# Side-chain swaps in an antibody against a molybdopterin synthase subunit

The target was the bacterial molybdopterin synthase sulfur carrier subunit.

Target sequence: MRIHIKYLVNIRELTGKKQEYVDFPNSSTLKDFADWLQEQYALVLPSRSIMTLLNGKNWNCYPEKIATKVQDGDEIVLFPPISGG

Starting antibody Fv, with VH and VL each numbered sequentially: VH: DVQLQESGPSLVKPSQTLSLTCSVTGDSVTSRPWSWIRKFPGNRLEYMGYVLQSGVTRYNPSLKSRISITRDTSKNQYYLDLNSVTTEDTATYYCANLAGDYWGQGTLVTVSA VL: DIVLTQSPATLSVTPGNSVSLSCRASQSVDDYLHWYQQKSHESPRLLIKYASRLMSGIPSRFRGRGRGTRFRLSINSVETEDFGMYFCQQRYEDPYTFGGGTKLEIK

Here is the predicted structure of the unmutated complex.
């Protein structure tokens, strides 16, 4: 299955990319994505410096949290936390 | 299919720079993070540092800016330079990808007068 | 630096028996803890990644578990080919670190 990943703001500097499409095995989870991310860019999730959205929702809003399965066509967005003030 | 091969001198004198080459085949030196790791006498392993796809490097602070990791994309190689070596730098040096599923065979470097 | 403490330093076992190796981290590494085997005159071989994920080609008698600060590597029915050094490694926080190793030797 193919996942679309977007890197915003300073995350682009860490990855060297604005976005990419990545193939994951069927039945992959957000944990598999986090492990892949560490292997590719030495980024560790969860992190206080990186917000992670799955299809527009923070991953921690899903019942299964990091064990949430990802599906073909899913979008993951990584960006720094937005300060309230 | 990914293979890593270390090359370089087996003997270096104290105060000199230790320079090693890792030749990568089956993958691009810019496609994933690549590392240098060493094993001291007595079976202690030390993660020396790595270079990311972007070219950003991360070094073990224990090496105190003596270390440099660089790449040459045209030769598909990456390099270790370790400055001002002492006998305490005697070790077997390995190149590996960051994830640790591909390793070179290792090269023993002895630092001796 | 995150210190990984492996115990015991040496483990003597008769082939056919089962063993368990310990790795304790000085602070949480979540599940970013990996296990390597190194036999004499060989490069390290990744056995288990992310605490419990067995690498392809590694026999099912190897099993890893743990999260946070306490991790174990189990080998059911040790075979003669299993003797050698075992290292844990964390890749949670720079600098990445290894444990001091456990030597598995024939009793």
């Amino acid at each position: 299955m193919r996942i679309h990943i977007k890197y915003l703001v300073n995350i682009r500097e860490l990855t060297g990319k604005k976005q990419e499409y990545v193939d994951f095995p069927n039945s992959s989870t957000l944990k598999d994505f986090a492990d892949w991310l560490q292997e590719q860019y030495a980024l560790v999730l969860p992190s206080r410096s990186i917000m992670t959205l799955l299809n527009g929702k923070n991953w921690n809003c899903y019942p299964e949290k990091i064990a949430t399965k990802v599906q073909d066509g899913d979008e993951i967005v990584l960006f720094p936390p937005i300060s309230g003030g | 299919d990914v293979q890593l091969q270390e090359s370089g001198p087996s003997l270096v004198k104290p105060s000199q720079t230790l320079s090693l080459t890792c030749s990568v085949t089956g993958d691009s030196v810019t496609s994933r993070p690549w590392s240098w790791i060493r094993k001291f006498p007595g079976n202690r392993l030390e993660y020396m540092g790595y270079v990311l796809q972007s070219g950003v490097t991360r070094y073990n602070p224990s090496l105190k800016s003596r270390i440099s990791i660089t790449r040459d994309t045209s030769k598909n190689q990456y390099y270790l330079d370790l400055n001002s070596v002492t006998t305490e730098d005697t070790a077997t040096y390995y190149c590996a990808n960051l994830a640790g599923d591909y390793w070179g065979q290792g090269t023993l470097v002895t630092v001796s007068a | 630096d995150i210190v990984l403490t492996q115990s015991p330093a040496t483990l003597s076992v008769t082939p056919g028996n089962s063993v368990s190796l310990s790795c304790r981290a000085s602070q949480s590494v979540d599940d970013y803890l990996h296990w390597y085997q190194q036999k004499s005159h060989e490069s390290p071989r990744l056995l288990i990644k992310y605490a419990s994920r067995l690498m392809s080609g590694i026999p099912s008698r190897f099993r890893g578990r743990g999260r946070g600060t306490r991790f174990r590597l189990s080998i059911n029915s040790v075979e003669t080919e299993d003797f050698g050094m075992y290292f844990c490694q964390q890749r949670y926080e720079d600098p990445y670190t290894f444990g001091g190793g456990t030597k598995l030797e024939i009793k």

All structures, and all effects on binding inferred from them, were computed rather than measured.

## 1. VL R53W

Swapping VL Arg53 in CDR-L2 for tryptophan caused a large decrease in predicted affinity. The arginine had formed salt bridges with Asp32 and Asp35 on a target helix, whereas the mutant could not be placed reliably on the target. A bulky, neutral indole was probably a poor substitute for a positive charge facing these carboxylates. The starting design remained the parent sequence.

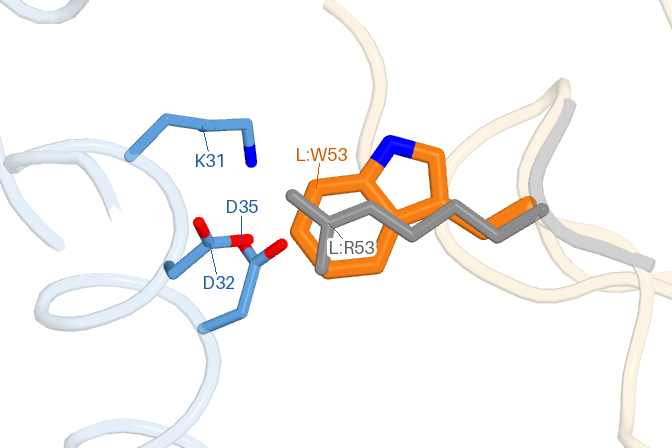
VL R53W laid onto the earlier design's pose near target Lys31, Asp32 and Asp35, with the old side chain gray, the new one orange and target residues blue. Dashes in these pictures mark polar contacts in a single prediction; the text goes by what most predictions agree on, which may be fewer bonds.

## 2. VH S31A

Predicted affinity was essentially unchanged by VH S31A in CDR-H1. Serine only grazed target Gln40, and alanine did the same, so the hydroxyl apparently contributed little. The swap was not kept.

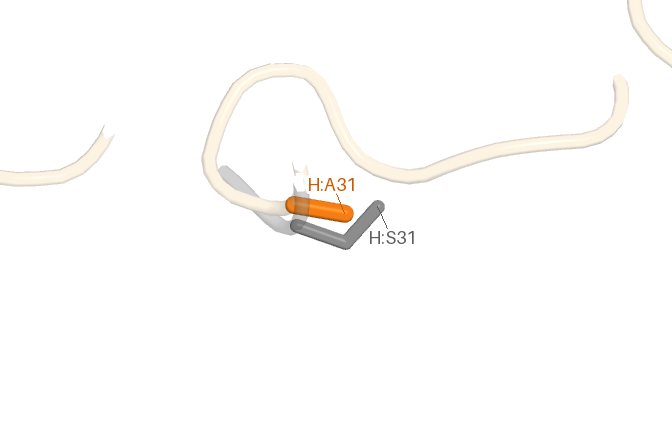
VH S31A, with no target residue close enough to be drawn.

## 3. VH L52I

With VH L52I in CDR-H2, predicted affinity decreased sharply. Leucine had rested against target Tyr41, but the mutant yielded no dependable complex. Isoleucine is equally large and hydrophobic, yet branches closer to the backbone, which suggested that shape mattered here. Leucine stayed.

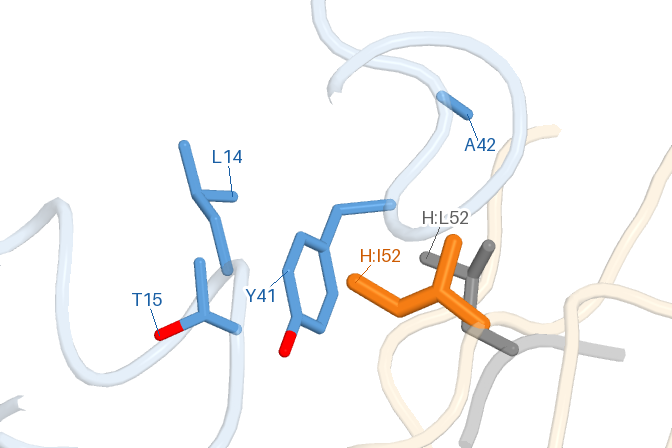
VH L52I beside target Leu14, Thr15, Tyr41 and Ala42.

## 4. VL Y32W+Y96F

Combining VL Y32W in CDR-L1 with VL Y96F in CDR-L3 greatly decreased predicted affinity. VL Tyr32 had packed against target Gln38 and Val44 and hydrogen-bonded to the Leu45 backbone, while VL Tyr96 had hydrogen-bonded to Gln38. The swaps enlarged one ring and removed the hydroxyl from the other, and the binding mode became uncertain. This mutant could not separate their effects, and both were dropped.

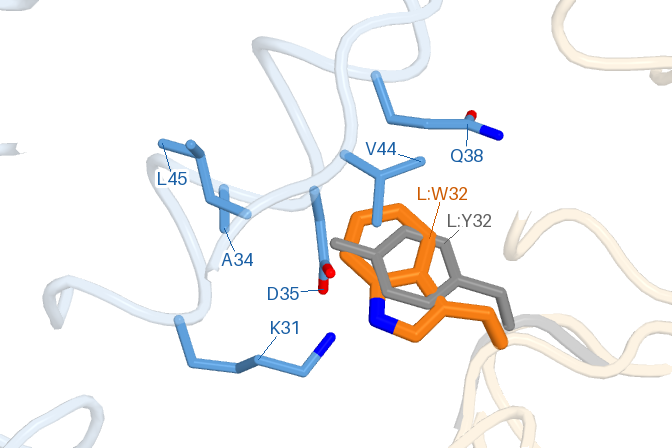
VL Y32W among target Lys31, Ala34, Asp35, Gln38, Val44 and Leu45.

## 5. VL Y32R

VL Y32R produced a large increase in predicted affinity. Arginine gave up the tyrosine's packing but preserved the hydrogen bond to the target's Leu45 backbone, hydrogen-bonded to Gln38 and formed a salt bridge with Asp35. A long, charged hydrogen-bond donor seemed well suited to this cluster of oxygen atoms, despite the like charge of target Lys31 nearby.

Elsewhere, the backbones of VH Ser31 and VL Arg91 gained hydrogen bonds to target Gln40 and Gln38, respectively, replacing ones from VH Gln53 and VL Tyr96. This mutant became the parent sequence.

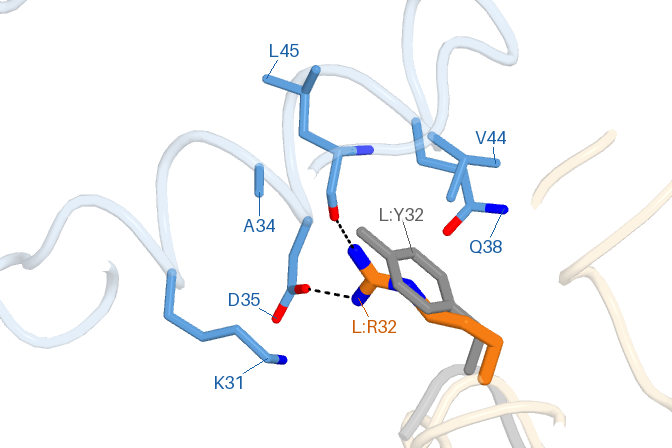
VL Y32R among target Lys31, Ala34, Asp35, Gln38, Val44 and Leu45.

## 6. VH S54R

A steep decrease in predicted affinity followed VH S54R in CDR-H2. Serine had hydrogen-bonded to the backbone of target Glu13 and Leu14. Arginine kept the Glu13 bond and lay against Glu13 and Gly16, but lost the Leu14 bond and made no salt bridge. A short hydroxyl side chain probably fitted this stretch of backbone better, and serine was retained.

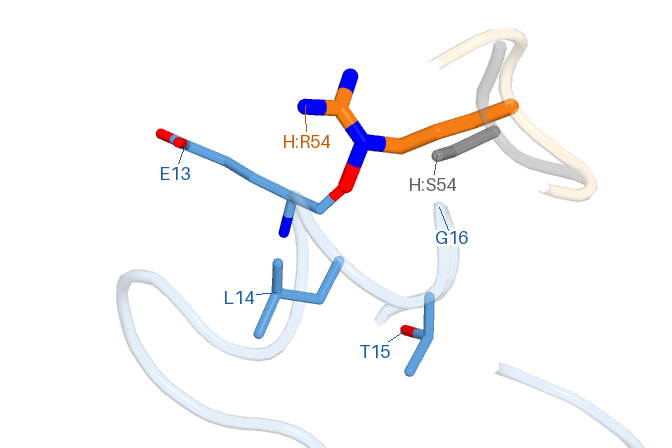
VH S54R near target Glu13, Leu14, Thr15 and Gly16.

## 7. VL R32N

Predicted affinity decreased markedly with VL R32N. Asparagine still hydrogen-bonded to target Gln38, but the Asp35 salt bridge and the Leu45 backbone bond disappeared. VL Tyr50 also shifted its hydrogen bond from target Glu39 to Gln38, and VH Ser31 lost its backbone bond to Gln40. Polarity without length or charge appeared insufficient, so arginine stayed.

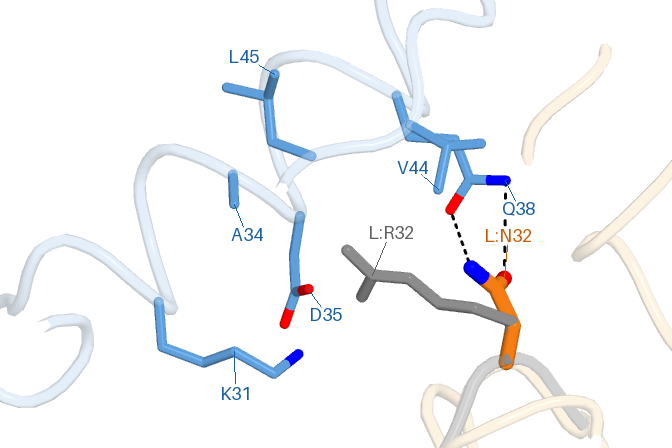
VL R32N among target Lys31, Ala34, Asp35, Gln38, Val44 and Leu45.

## 8. VL R53K

VL R53K left predicted affinity about level. In the parent sequence, arginine now paired only with target Asp35. Lysine paired with Asp32 as well, but came close to the positive charge of target Lys31, so attraction and repulsion may have offset each other. Either basic residue seemed to serve, and the parent sequence was unchanged.

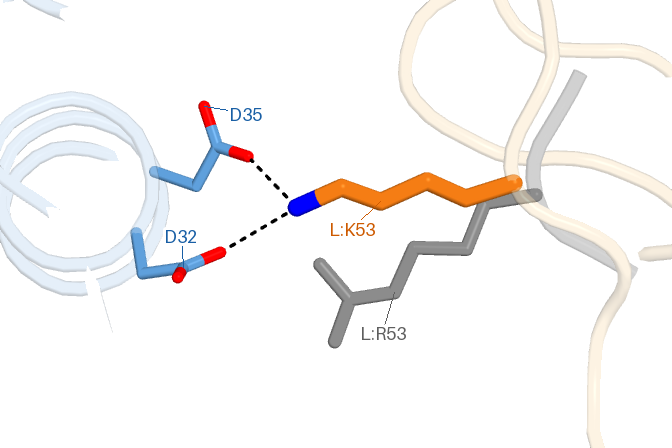
VL R53K facing target Asp32 and Asp35.

## 9. VH V56F

Replacing VH Val56 in CDR-H2 with phenylalanine made no appreciable difference to predicted affinity. Valine had only brushed target Glu13 and Leu14, whereas the larger ring packed against Leu14. That added hydrophobic contact brought no evident benefit, and the swap was set aside.

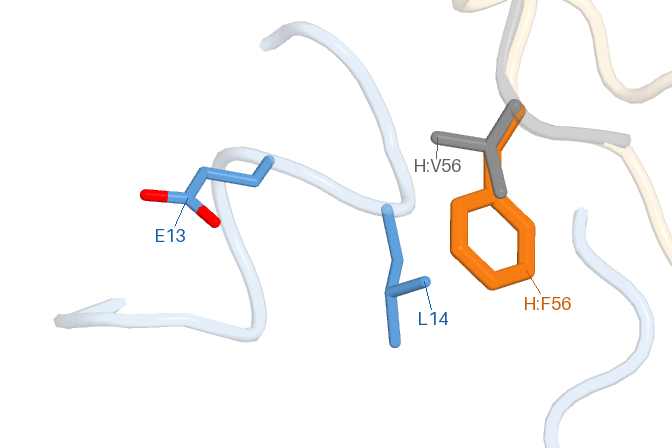
VH V56F near target Glu13 and Leu14.

## 10. VL Y50L

The swap VL Y50L in CDR-L2 decreased predicted affinity. Tyrosine had lain against target Asp35 and Glu39, hydrogen-bonding to the backbone of the first and the side chain of the second. Leucine retained only the Asp35 packing, and the VH Ser31 backbone bond to target Gln40 was lost too. A purely aliphatic side chain probably offered too little to this acidic surface, and it was not adopted.

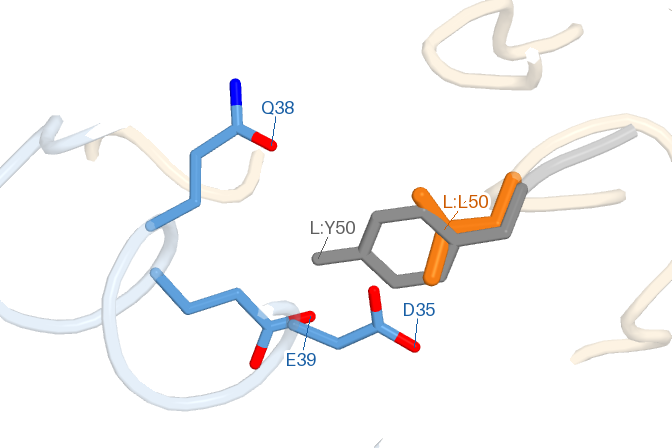
VL Y50L beside target Asp35, Gln38 and Glu39.

## 11. VL R32W

For VL R32W, the decrease in predicted affinity was large. Arginine had linked target Asp35, Gln38 and the Leu45 backbone, while tryptophan gave no trustworthy pose. Its rigid, neutral ring presumably could not reproduce that network. With tyrosine and asparagine also faring worse, arginine remained in place.

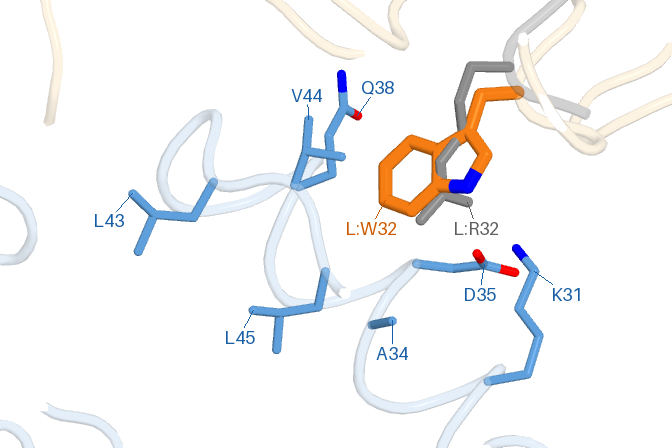
VL R32W among target Lys31, Ala34, Asp35, Gln38, Leu43, Val44 and Leu45.

## 12. VH P33A + VL R53K

Together, VH P33A in CDR-H1 and VL R53K increased predicted affinity. Proline had packed against target Gln40, which alanine scarcely reached. Lysine again added a salt bridge with target Asp32 to the one with Asp35, while approaching Lys31. VH Leu98 in CDR-H3 gained packing against target Ala42, and VH Ser31 lost its backbone bond to Gln40.

Removing the proline may have let VH settle differently. However, R53K alone had been neutral and P33A was not tested alone, so the gain could have come from the alanine or from the pairing. Both swaps entered the parent sequence.

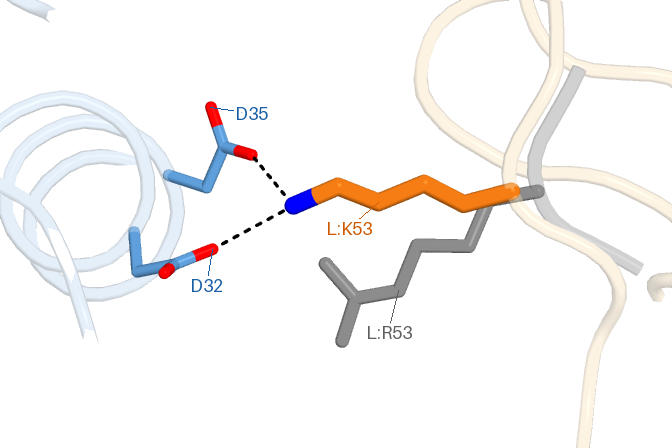
VL R53K next to target Asp32 and Asp35.

## 13. VH Q53F

VH Q53F in CDR-H2 decreased predicted affinity substantially. Glutamine had packed against target Tyr41, and phenylalanine did so too while also touching Lys17. These contacts did not explain the loss. Glutamine was kept.

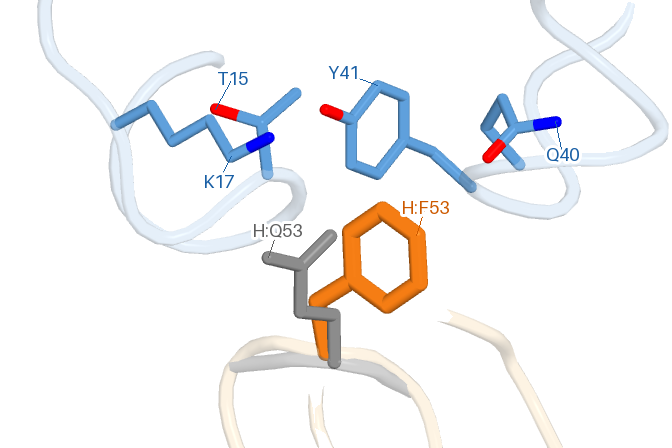
VH Q53F near target Thr15, Lys17, Gln40 and Tyr41.

## 14. VH S54N + VL Y50D

The mutant carrying VH S54N and VL Y50D showed a large decrease in predicted affinity. Serine had bonded to the target backbone at Glu13 and Leu14, and tyrosine had engaged Asp35 and Glu39, but no reliable complex emerged after the swaps. Aspartate may have been repelled by those acids, and asparagine may have fitted the backbone poorly. Neither could be singled out, and both were discarded.

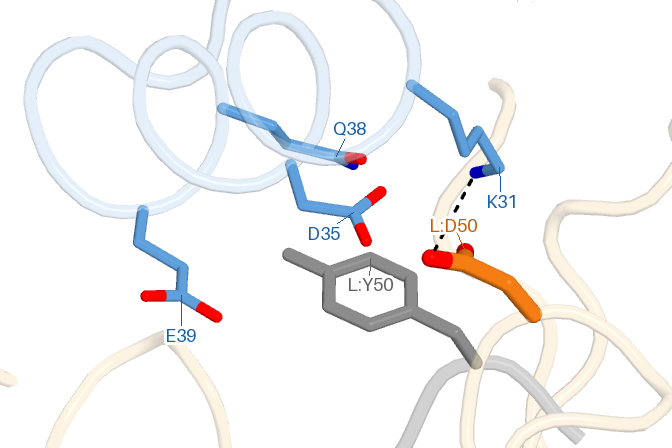
VL Y50D beside target Lys31, Asp35, Gln38 and Glu39.

## 15. VL Y50H

Predicted affinity increased with VL Y50H. Histidine lost the tyrosine's hydrogen bond to the target's Asp35 backbone, but still packed against Asp35 and Glu39 and hydrogen-bonded to Glu39. Unlike leucine, it offered a flat ring with a hydrogen-bond donor, and its smaller size may have let its neighbors fit better.

VL Lys49 in the framework gained packing against target Glu39, VL Arg91 gained a side-chain hydrogen bond to Gln38, and VL Lys53 no longer lay close to Lys31. Although VL Asp31 now approached the like charge of target Asp35, the mutant became the parent sequence.

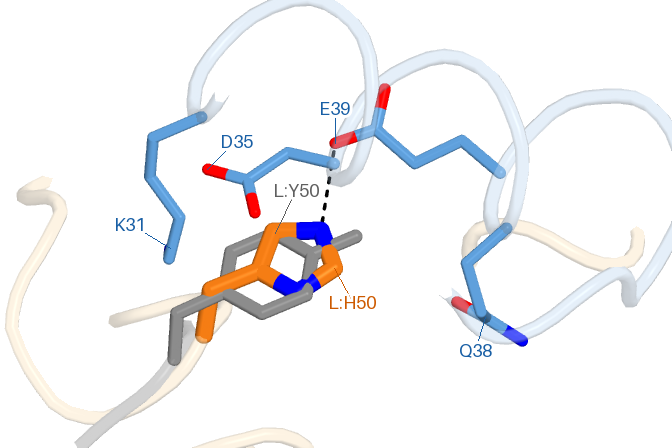
VL Y50H beside target Lys31, Asp35, Gln38 and Glu39.

## 16. VL R91D

Changing VL Arg91 in CDR-L3 to aspartate greatly decreased predicted affinity. Arginine had both packed against and hydrogen-bonded to target Gln38. Aspartate bonded to Gln38 through its side chain and backbone, and VL Arg32 gained a bond there too, but the packing was lost, as was the bond from VL His50 to target Glu39. Reversing the charge near an acidic helix may have outweighed the new bonds. The swap was rejected.

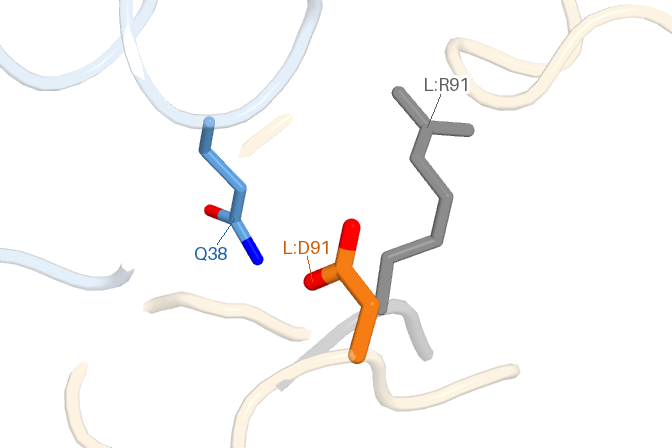
VL R91D next to target Gln38.

## 17. VL R91Y

VL R91Y brought a large decrease in predicted affinity. Tyrosine preserved the packing against target Gln38, but hydrogen-bonded to it only through the backbone. Since aspartate had kept a side-chain bond and tyrosine the packing, the position seemed to need both together, or arginine's positive charge. Arginine stayed.

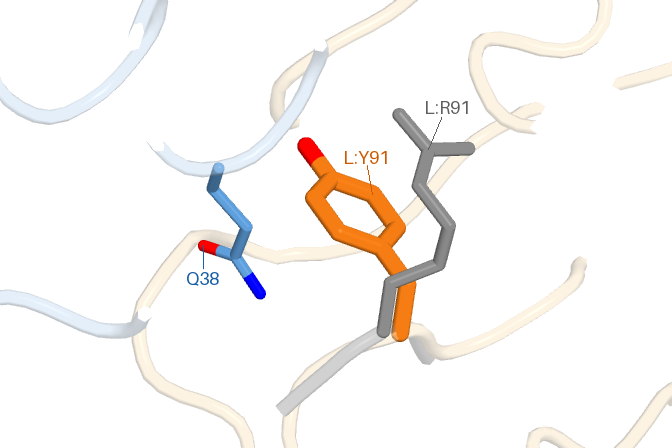
VL R91Y next to target Gln38.

## The resulting design and the target's preferences

The best design overall was mutant 15, carrying VH P33A and VL Y32R+Y50H+R53K. Its predicted affinity was far above that of the starting design, and its interface was modelled with confidence.

Final sequence: VH: DVQLQESGPSLVKPSQTLSLTCSVTGDSVTSRAWSWIRKFPGNRLEYMGYVLQSGVTRYNPSLKSRISITRDTSKNQYYLDLNSVTTEDTATYYCANLAGDYWGQGTLVTVSA VL: DIVLTQSPATLSVTPGNSVSLSCRASQSVDDRLHWYQQKSHESPRLLIKHASKLMSGIPSRFRGRGRGTRFRLSINSVETEDFGMYFCQQRYEDPYTFGGGTKLEIK

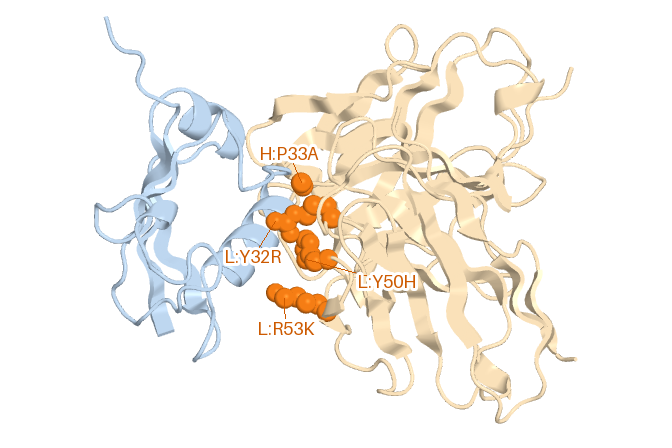
The whole final complex, with the target pale blue, the binder pale orange and the side chains that differ from the start as orange spheres.

The predictions favored positive charges and hydrogen-bond donors along the target helix bearing Asp32, Asp35, Gln38 and Glu39. They preferred arginine at VL 32, reaching Asp35 and the Leu45 backbone, and lysine or arginine at VL 53, facing the aspartates. VL 50 did best with histidine against Glu39, and VL 91 with arginine against Gln38. In support, VL Lys49 paired with target Glu39, VL Asp31 paired with Lys31, VL Tyr92 packed against Val44 and VL Tyr96 bonded to Gln38.

In VH, the predictions favored close fit: Leu52 and Gln53 against target Tyr41, and a small Ser54 bonding to the Glu13 and Leu14 backbone. VH Tyr50 and Leu98 covered target Ala42, and VH Ala99 met Glu39. Alanine at VH 33 helped in the company of VL Lys53, while the swaps at VH 31 and 56 mattered little.

The predictions argued against tryptophan or asparagine at VL 32, tryptophan at VL 53, leucine at VL 50, and aspartate or tyrosine at VL 91. In VH, they disfavored isoleucine at 52, phenylalanine at 53 and arginine at 54.